Substitutions in a minibinder directed at a PilZ domain-containing protein

Target, a PilZ domain-containing protein from Nitrospirota: MKYPVSSSLRHKGKVLELDAAREVVTLMGINGEPIGSLSWDFVIDQILAYRKPPVQKEVRSEPRISLAFKVRYNTPEGQRFESRAGGIGGGGLFIESQAPLPVGTKLAMEFSLPEQPSEWLPAKGVVAWVCPKADQYTFSPGMGVRFSDINPDTRDRILKLVKMVQGTGRAA

Starting binder, 63 residues: SSMEEEGKLLGRILAEAIEKFDPELYKKIYIGGDVEELKRLIRKFMKNNIKLMHDFMKEWDKQ

Here is the predicted structure of the unmutated complex.
């Protein structure tokens, strides 16, 4: 399904494309080029996070921090990459890439946290969204990756790191 | 990022649509519980209401 964007000042003249079979929403430029994509899984995670909560339910949000990390990852086809990652939280990370992989690509990853930079921590993820070019909202092309398999101890270490950074340098 | 924020906005619009069109599912989301079951039910809502996705995208466009 294609929806021509007509009212949004952010995206007027572009096309929002829904692919129900692939479970992807793609923002297309006027010439049909893909500008960015969202997985349905990412949107569903936002639905679960949006619900109007009692006070206690707001603490279920998975915060992220803006720290740079090293990441190595393999595609199902066996290609291996090494890059910078940022925006890490308990649910995922952003991988910088000049050629980001399509939404839905499964990745086997290793990443290094700043508390112990010689240690490489394994995880599996799925590309949830893609920014193929830097724009006014991102300073790097890349892809958002949702963790699909991560050791609970690793996830707890990420959450502790996020809490420590938030506790020492409160967001403006 | 622009794409991350667009996904958050679409998620909000779909949550409000679930409240309107499937209030039983919305109650389950609000209460919480088995996250994987909730995700399955939400995905089913999206697939079963594909005809309404144009209206949801129109609402997204107004924002």
């Amino acid at each position: 399904m294609k929806y021509p964007v007509s009212s949004s000042l952010r995206h007027k003249g572009k096309v929002l494309e829904l692919d129900a079979a692939r479970e992807v929403v793609t923002l297309m430029g006027i010439n049909g080029e893909p500008i960015g994509s969202l997985s349905w899984d990412f949107v569903i995670d936002q639905i679960l996070a949006y619900r109007k909560p009692p006070v206690q339910k707001e603490v279920r949000s998975e915060p992220r921090i803006s720290l740079a990390f090293k990441v190595r990852y393999n595609t199902p086809e066996g290609q291996r990459f090494e890059s910078r990652a940022g925006g890490i939280g308990g649910g995922g990370l952003f991988i910088e890439s000049q050629a980001p992989l399509p939404v839905g690509t499964k990745l086997a990853m290793e990443f290094s946290l700043p508390e112990q930079p010689s240690e490489w921590l394994p995880a599996k993820g799925v590309v949830a969204w893609v920014c193929p070019k830097a724009d006014q909202y991102t300073f790097s092309p890349g892809m958002g990756v949702r963790f699909s398999d991560i050791n609970p101890d690793t996830r707890d270490r990420i959450l502790k790191l996020v809490k420590m950074v938030q506790g020492t340098g409160r967001a403006a | 990022s622009s794409m991350e924020e667009e996904g958050k906005l679409l998620g909000r619009i779909l949550a409000e649509a679930i409240e309107k069109f499937d209030p039983e599912l919305y109650k389950k989301i609000y209460i919480g519980g088995d996250v994987e079951e909730l995700k399955r039910l939400i995905r089913k809502f999206m697939k079963n209401n594909i005809k309404l996705m144009h209206d949801f995208m129109k609402e997204w466009d107004k924002q």

The site comprised a target helix bearing Trp40, Val43, Ile44, Ile47 and Leu48, neighbouring strands bearing Tyr3, Leu16 and Leu18, and polar residues including Arg10, His11 and Glu23. Binder helices 1 and 3 lay against the target helix, and helix 4 ran along the N-terminal strand. All structures and binding effects described here were predicted by computation, not measured. Each mutant was compared with its parent, the best binder up to that point.

S1Q+G7A+L10Q+I50E ranked far lower than the starting binder. The pose changed, with binder Ala7 against target Phe42 and Gln46, and binder Gln10 among target Leu16, Val25 and Val43. Binder Glu50 lost the isoleucine's packing on target Leu18 and Ala20. Polar groups at these hydrophobic positions were plausibly costly.

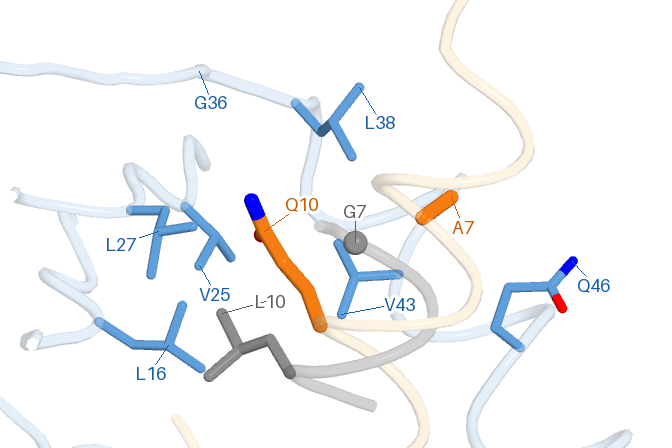
L10Q and G7A near target Leu16, Val43 and Gln46, with the old binder overlaid on the new pose (old side chains gray, new ones orange, target residues blue). These views use one predicted model apiece and draw its polar contacts as dashes; the text goes by what most predictions agree on, which may be fewer bonds.

G11T+E16W+R43Y+I50F was expected to reduce affinity greatly. No reliable pose emerged. Tyrosine could not reproduce binder Arg43's salt bridges to target Glu23 and Asp41, and threonine may have crowded the space between binder Gly11 and the target helix.

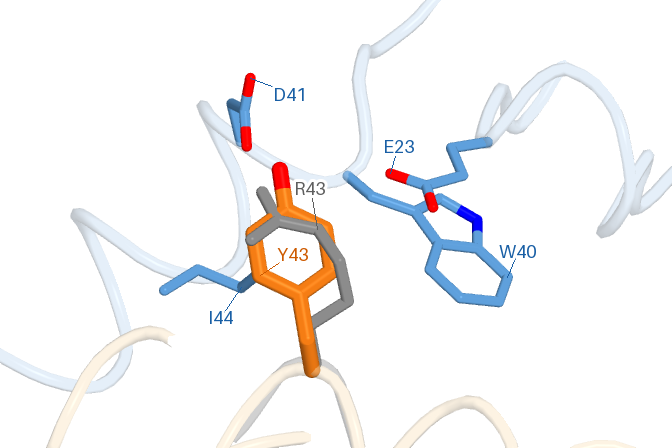
R43Y overlaid on the parent's pose, beside target Glu23, Trp40, Asp41 and Ile44.

L14F+E16N+I18V+R43K ranked higher and became the parent. In helix 1, binder Phe14 reached target Val43 as well as Ile47, while Lys43 in helix 3 kept the arginine's salt bridges. Binder Asn16 gave up a hydrogen bond to target Tyr50, and binder Val18 lost contact with target Ile47. The larger ring may have outweighed these losses by covering more hydrophobic surface.

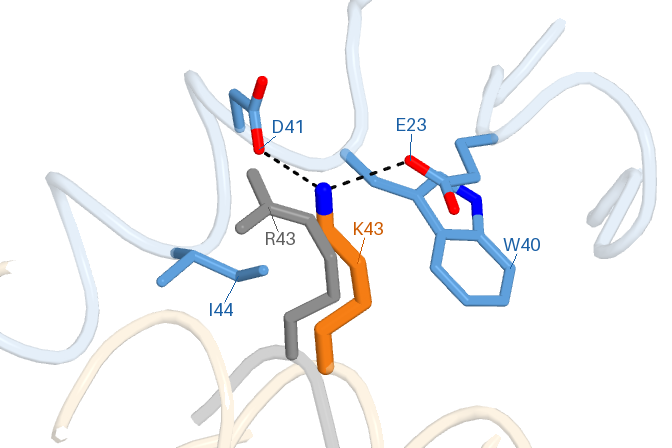
R43K with target Glu23, Trp40, Asp41 and Ile44.

For G7A+I42L+H54K+W60F, the prediction was reduced affinity. Binder Leu42 and Phe60 kept their predecessors' partners, but the pose shifted. Binder His54 had packed on target Met1 and Tyr3 and hydrogen-bonded to the Lys2 backbone. Its lysine replacement only grazed that strand, perhaps loosening helix 4.

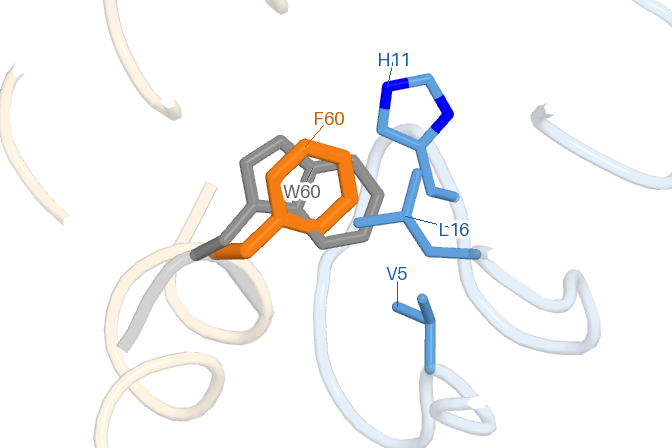
W60F with target Val5, His11 and Leu16, the old binder overlaid on the new pose.

E6K+I42D+D61V ranked far below the parent. It could not be placed reliably on the target. Binder Glu6 had paired with target Arg10, binder Ile42 had packed on target Ile44, Ile47 and Leu48, and binder Asp61 had hydrogen-bonded to target Tyr3 and the Ser6–Ser8 loop. Reversing a charge, putting a carboxylate against hydrocarbon and removing hydrogen-bond acceptors could each have contributed.

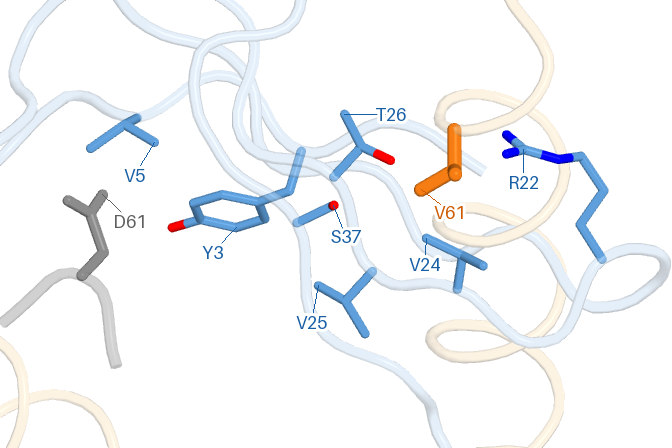
D61V overlaid on the parent's pose, with target residues including Tyr3, Val5 and Val25.

A large drop in affinity was predicted for S1Q+N16E+M57V. In helix 4, binder Met57 had spanned target Tyr3, Leu16 and Leu18, whereas valine met only Val5, probably being too short for that patch. The salt bridge from binder Glu6 to target Arg10 also disappeared.

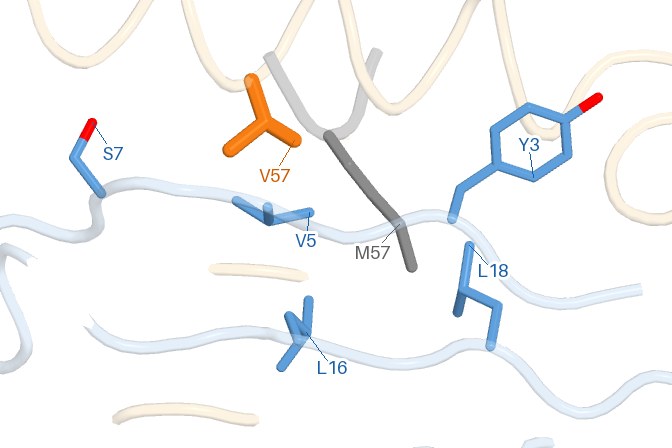
M57V with target Tyr3, Val5, Leu16 and Leu18.

S2I+E6Q+A15K+I50L ranked much lower. Neutral Gln6 in binder helix 1 lost both the salt bridge to target Arg10 and the hydrogen bond to His11. Binder Lys15 kept target Tyr50 but lost Ile47. New packing, by binder Ile2 on target His11 and Leu27 and by binder Leu50 on target Met1, apparently did not compensate.

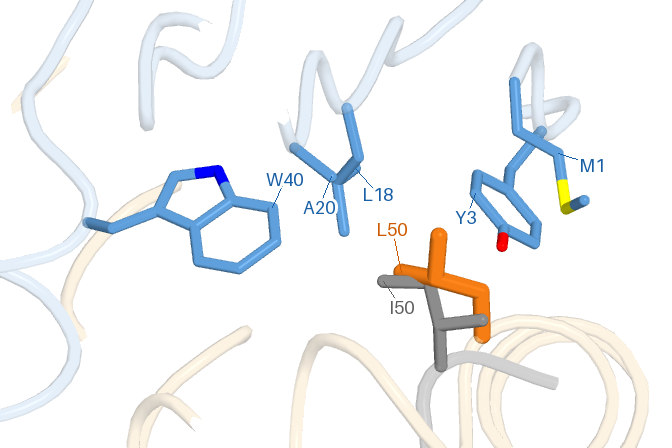
I50L with target Met1, Tyr3, Leu18 and Trp40.

R12V+K39A+M57L was expected to enhance affinity and was carried forward as the parent. Binder Val12 still packed on target Tyr50, and binder Leu57 retained target Tyr3, Leu16 and Leu18. Binder Ala39, in helix 3, gave up the lysine's packing and its salt bridge to target Asp45, but also removed a positive charge near target Arg146. Less repulsion may have helped, although no substitution was tested alone.

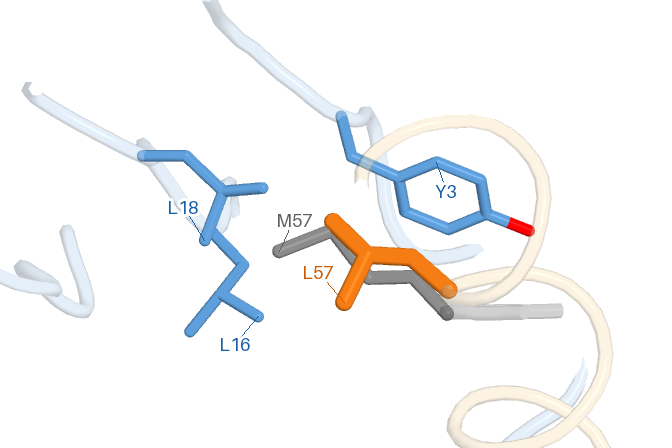
M57L with target Tyr3, Leu16 and Leu18.

S1Q+E6L+F14L+H54K ranked well below the new parent. Binder Leu6 exchanged the glutamate's polar bonds for packing on target Leu16, Leu27 and Leu38. Binder Leu14 only brushed the target helix, and binder Lys54 lacked the histidine's backbone hydrogen bond. Binder Leu57 also lost target Leu16 and Leu18, suggesting that both ends of the binder were disturbed.

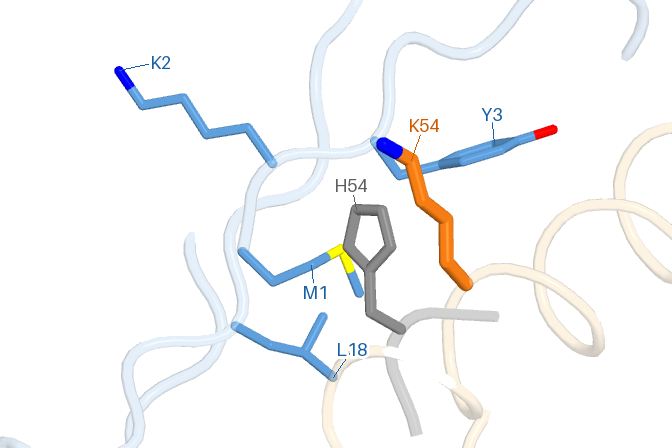
H54K with target Met1, Lys2, Tyr3 and Leu18.

S1Q+E6L+G7A+K43R was predicted to reduce affinity sharply. Binder Arg43 made the same salt bridges as lysine, so the cause more likely lay near the binder's N terminus. There, Leu6 again abandoned target Arg10 and His11, and Ala7 pressed on target Leu38 and Phe42, which glycine had scarcely contacted.

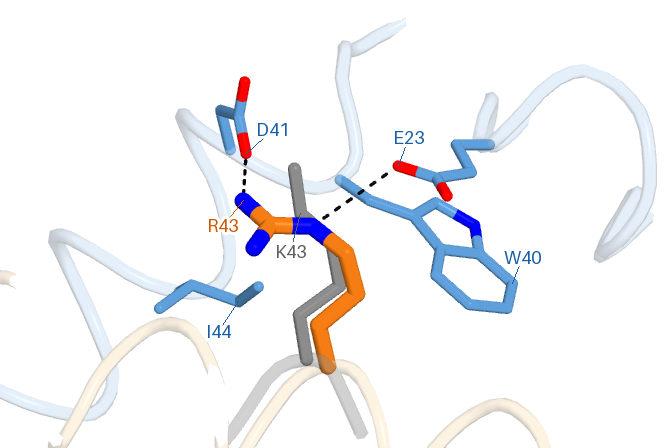
K43R with target Glu23, Trp40, Asp41 and Ile44.

E6I+K51R+K58Q also ranked far lower. Binder Ile6 packed on target His11 and nearby leucines but could form neither of the glutamate's polar bonds. Binder Gln58 lost the lysine's contact with target Tyr3, and binder Leu57 left target Leu16 and Leu18. Hydrophobic contact at position 6 seemed a poor exchange for charge pairing.

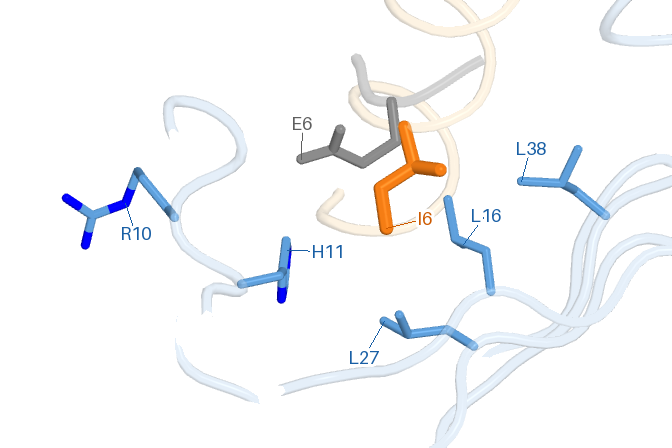
E6I with target Arg10, His11, Leu16, Leu27 and Leu38.

With F14L+A39R+H54L, expected affinity fell steeply. Binder Arg39 restored a salt bridge to target Asp45. However, of the phenylalanine's target partners, Leu18, Val43 and Ile47, binder Leu14 kept only Ile47. Binder Leu54 could not replace the histidine's hydrogen bond, and binder Leu57 again lost both target leucines, implying a looser hydrophobic interface.

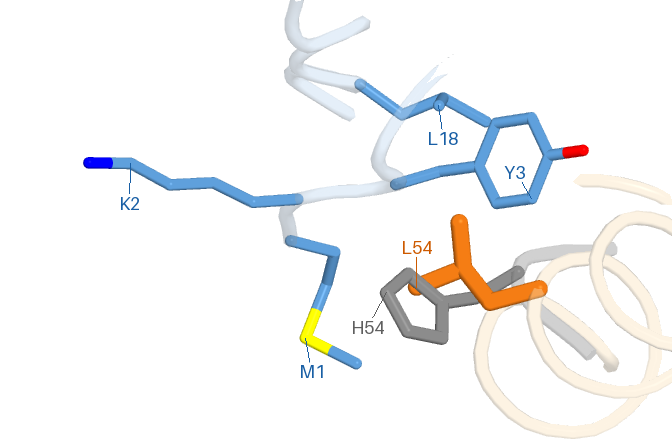
H54L with target Met1, Lys2, Tyr3 and Leu18.

E6W+L10V+F14I+A39I ranked far beneath the parent. In a shifted pose, binder Trp6 lay on target His11, Lys14, Leu16 and Leu27 without the Arg10 salt bridge. Binder Val10 added target Leu16 and Val25, but binder Ile14 reached only target Ile47. The altered side-chain sizes may have reseated helix 1.

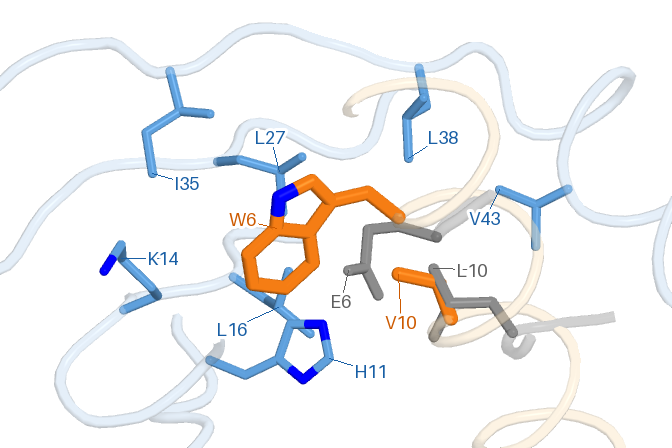
E6W and L10V with target His11, Lys14, Leu16, Leu27 and Val43.

Much reduced affinity was predicted for S1N+E4A+L10V. Binder Ala4 could not keep the glutamate's salt bridge to target Arg64, and binder Val10 added target Leu16 as the pose shifted. Binder Glu6 also parted from target Arg10, so helix 1 lost electrostatic contacts that probably helped position it.

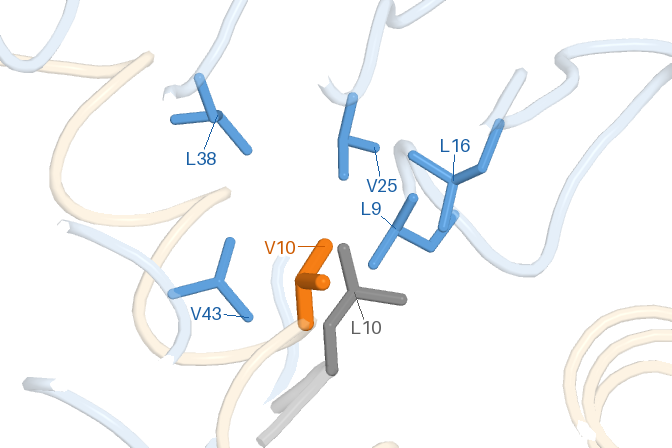
L10V with target Leu16, Val25, Leu38 and Val43.

G7M+A15F+M53P+K58Q ranked far lower. Without a dependable pose, contacts could not explain the result. Binder Gly7 and Ala15 had faced the target helix, where bulky replacements might clash, and proline at position 53 could have disrupted binder helix 4.

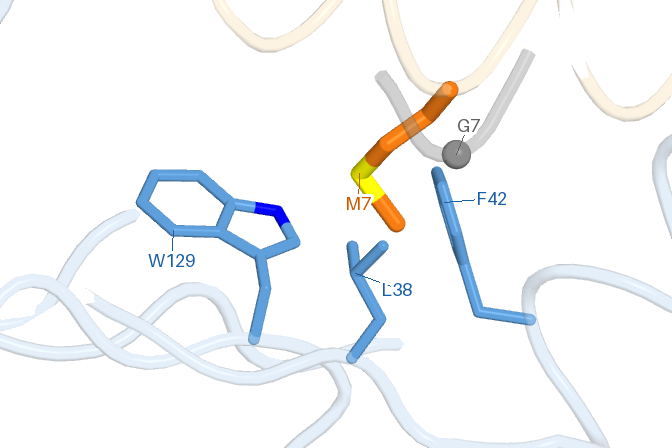
G7M overlaid on the parent's pose, beside target Leu38, Phe42 and Trp129.

E4N+L10V+L38M+D61N was expected to reduce affinity substantially. Binder Asn4 lost the salt bridge to target Arg64, and binder Met38 hardly touched target Leu48, on which leucine had packed. In the shifted pose, binder Asn61 made none of the aspartate's hydrogen bonds and only skimmed target Lys14, Val15 and Leu16. The charge may matter here, since loop backbone NH groups suit a carboxylate.

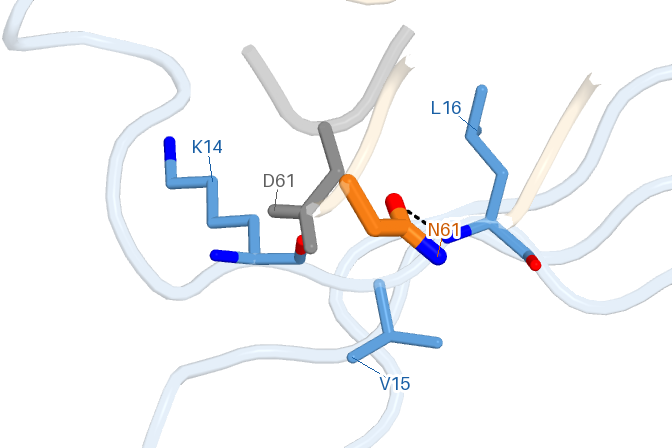
D61N with target Lys14, Val15 and Leu16, the old binder overlaid on the new pose.

The best design overall carried R12V+L14F+E16N+I18V+K39A+R43K+M57L. It ranked higher than the starting binder, and its interface was modelled with confidence.

Final binder: SSMEEEGKLLGVIFANAVEKFDPELYKKIYIGGDVEELARLIKKFMKNNIKLMHDFLKEWDKQ

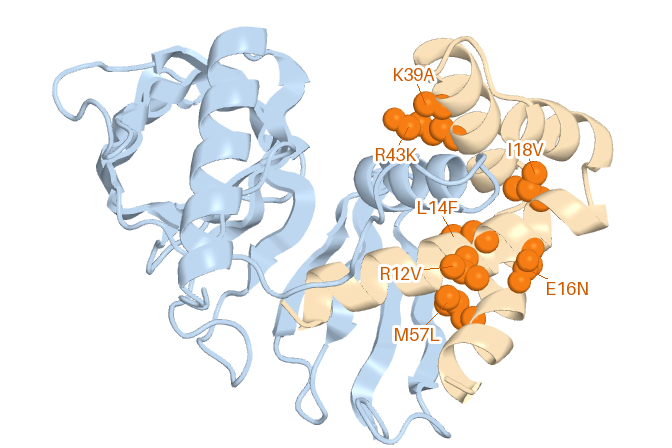
The whole final complex, with the target pale blue, the binder pale orange and side chains that differ from the start as orange spheres.

Because substitutions came in groups, preferences at single positions remained inferences. The predictions favored a hydrophobic centre, with binder Phe14 on target Leu18, Val43 and Ile47, binder Ile42 on target Ile44, Ile47 and Leu48, binder Ile50 on target Leu18 and Trp40, and binder Leu57 on target Tyr3, Leu16 and Leu18. Around it, they favored binder Glu4 and Glu6 opposite target Arg64 and Arg10, a positive residue at binder position 43 for target Glu23 and Asp41, and binder His54 and Asp61 hydrogen-bonding to the target's N-terminal strand and loop. Small residues suited binder positions 7, 11, 15 and 39. The changes to avoid, by these predictions, were removing the polar anchors, shortening binder side chains 14 or 57, and placing charge against the hydrophobic centre, even where new contacts formed in exchange.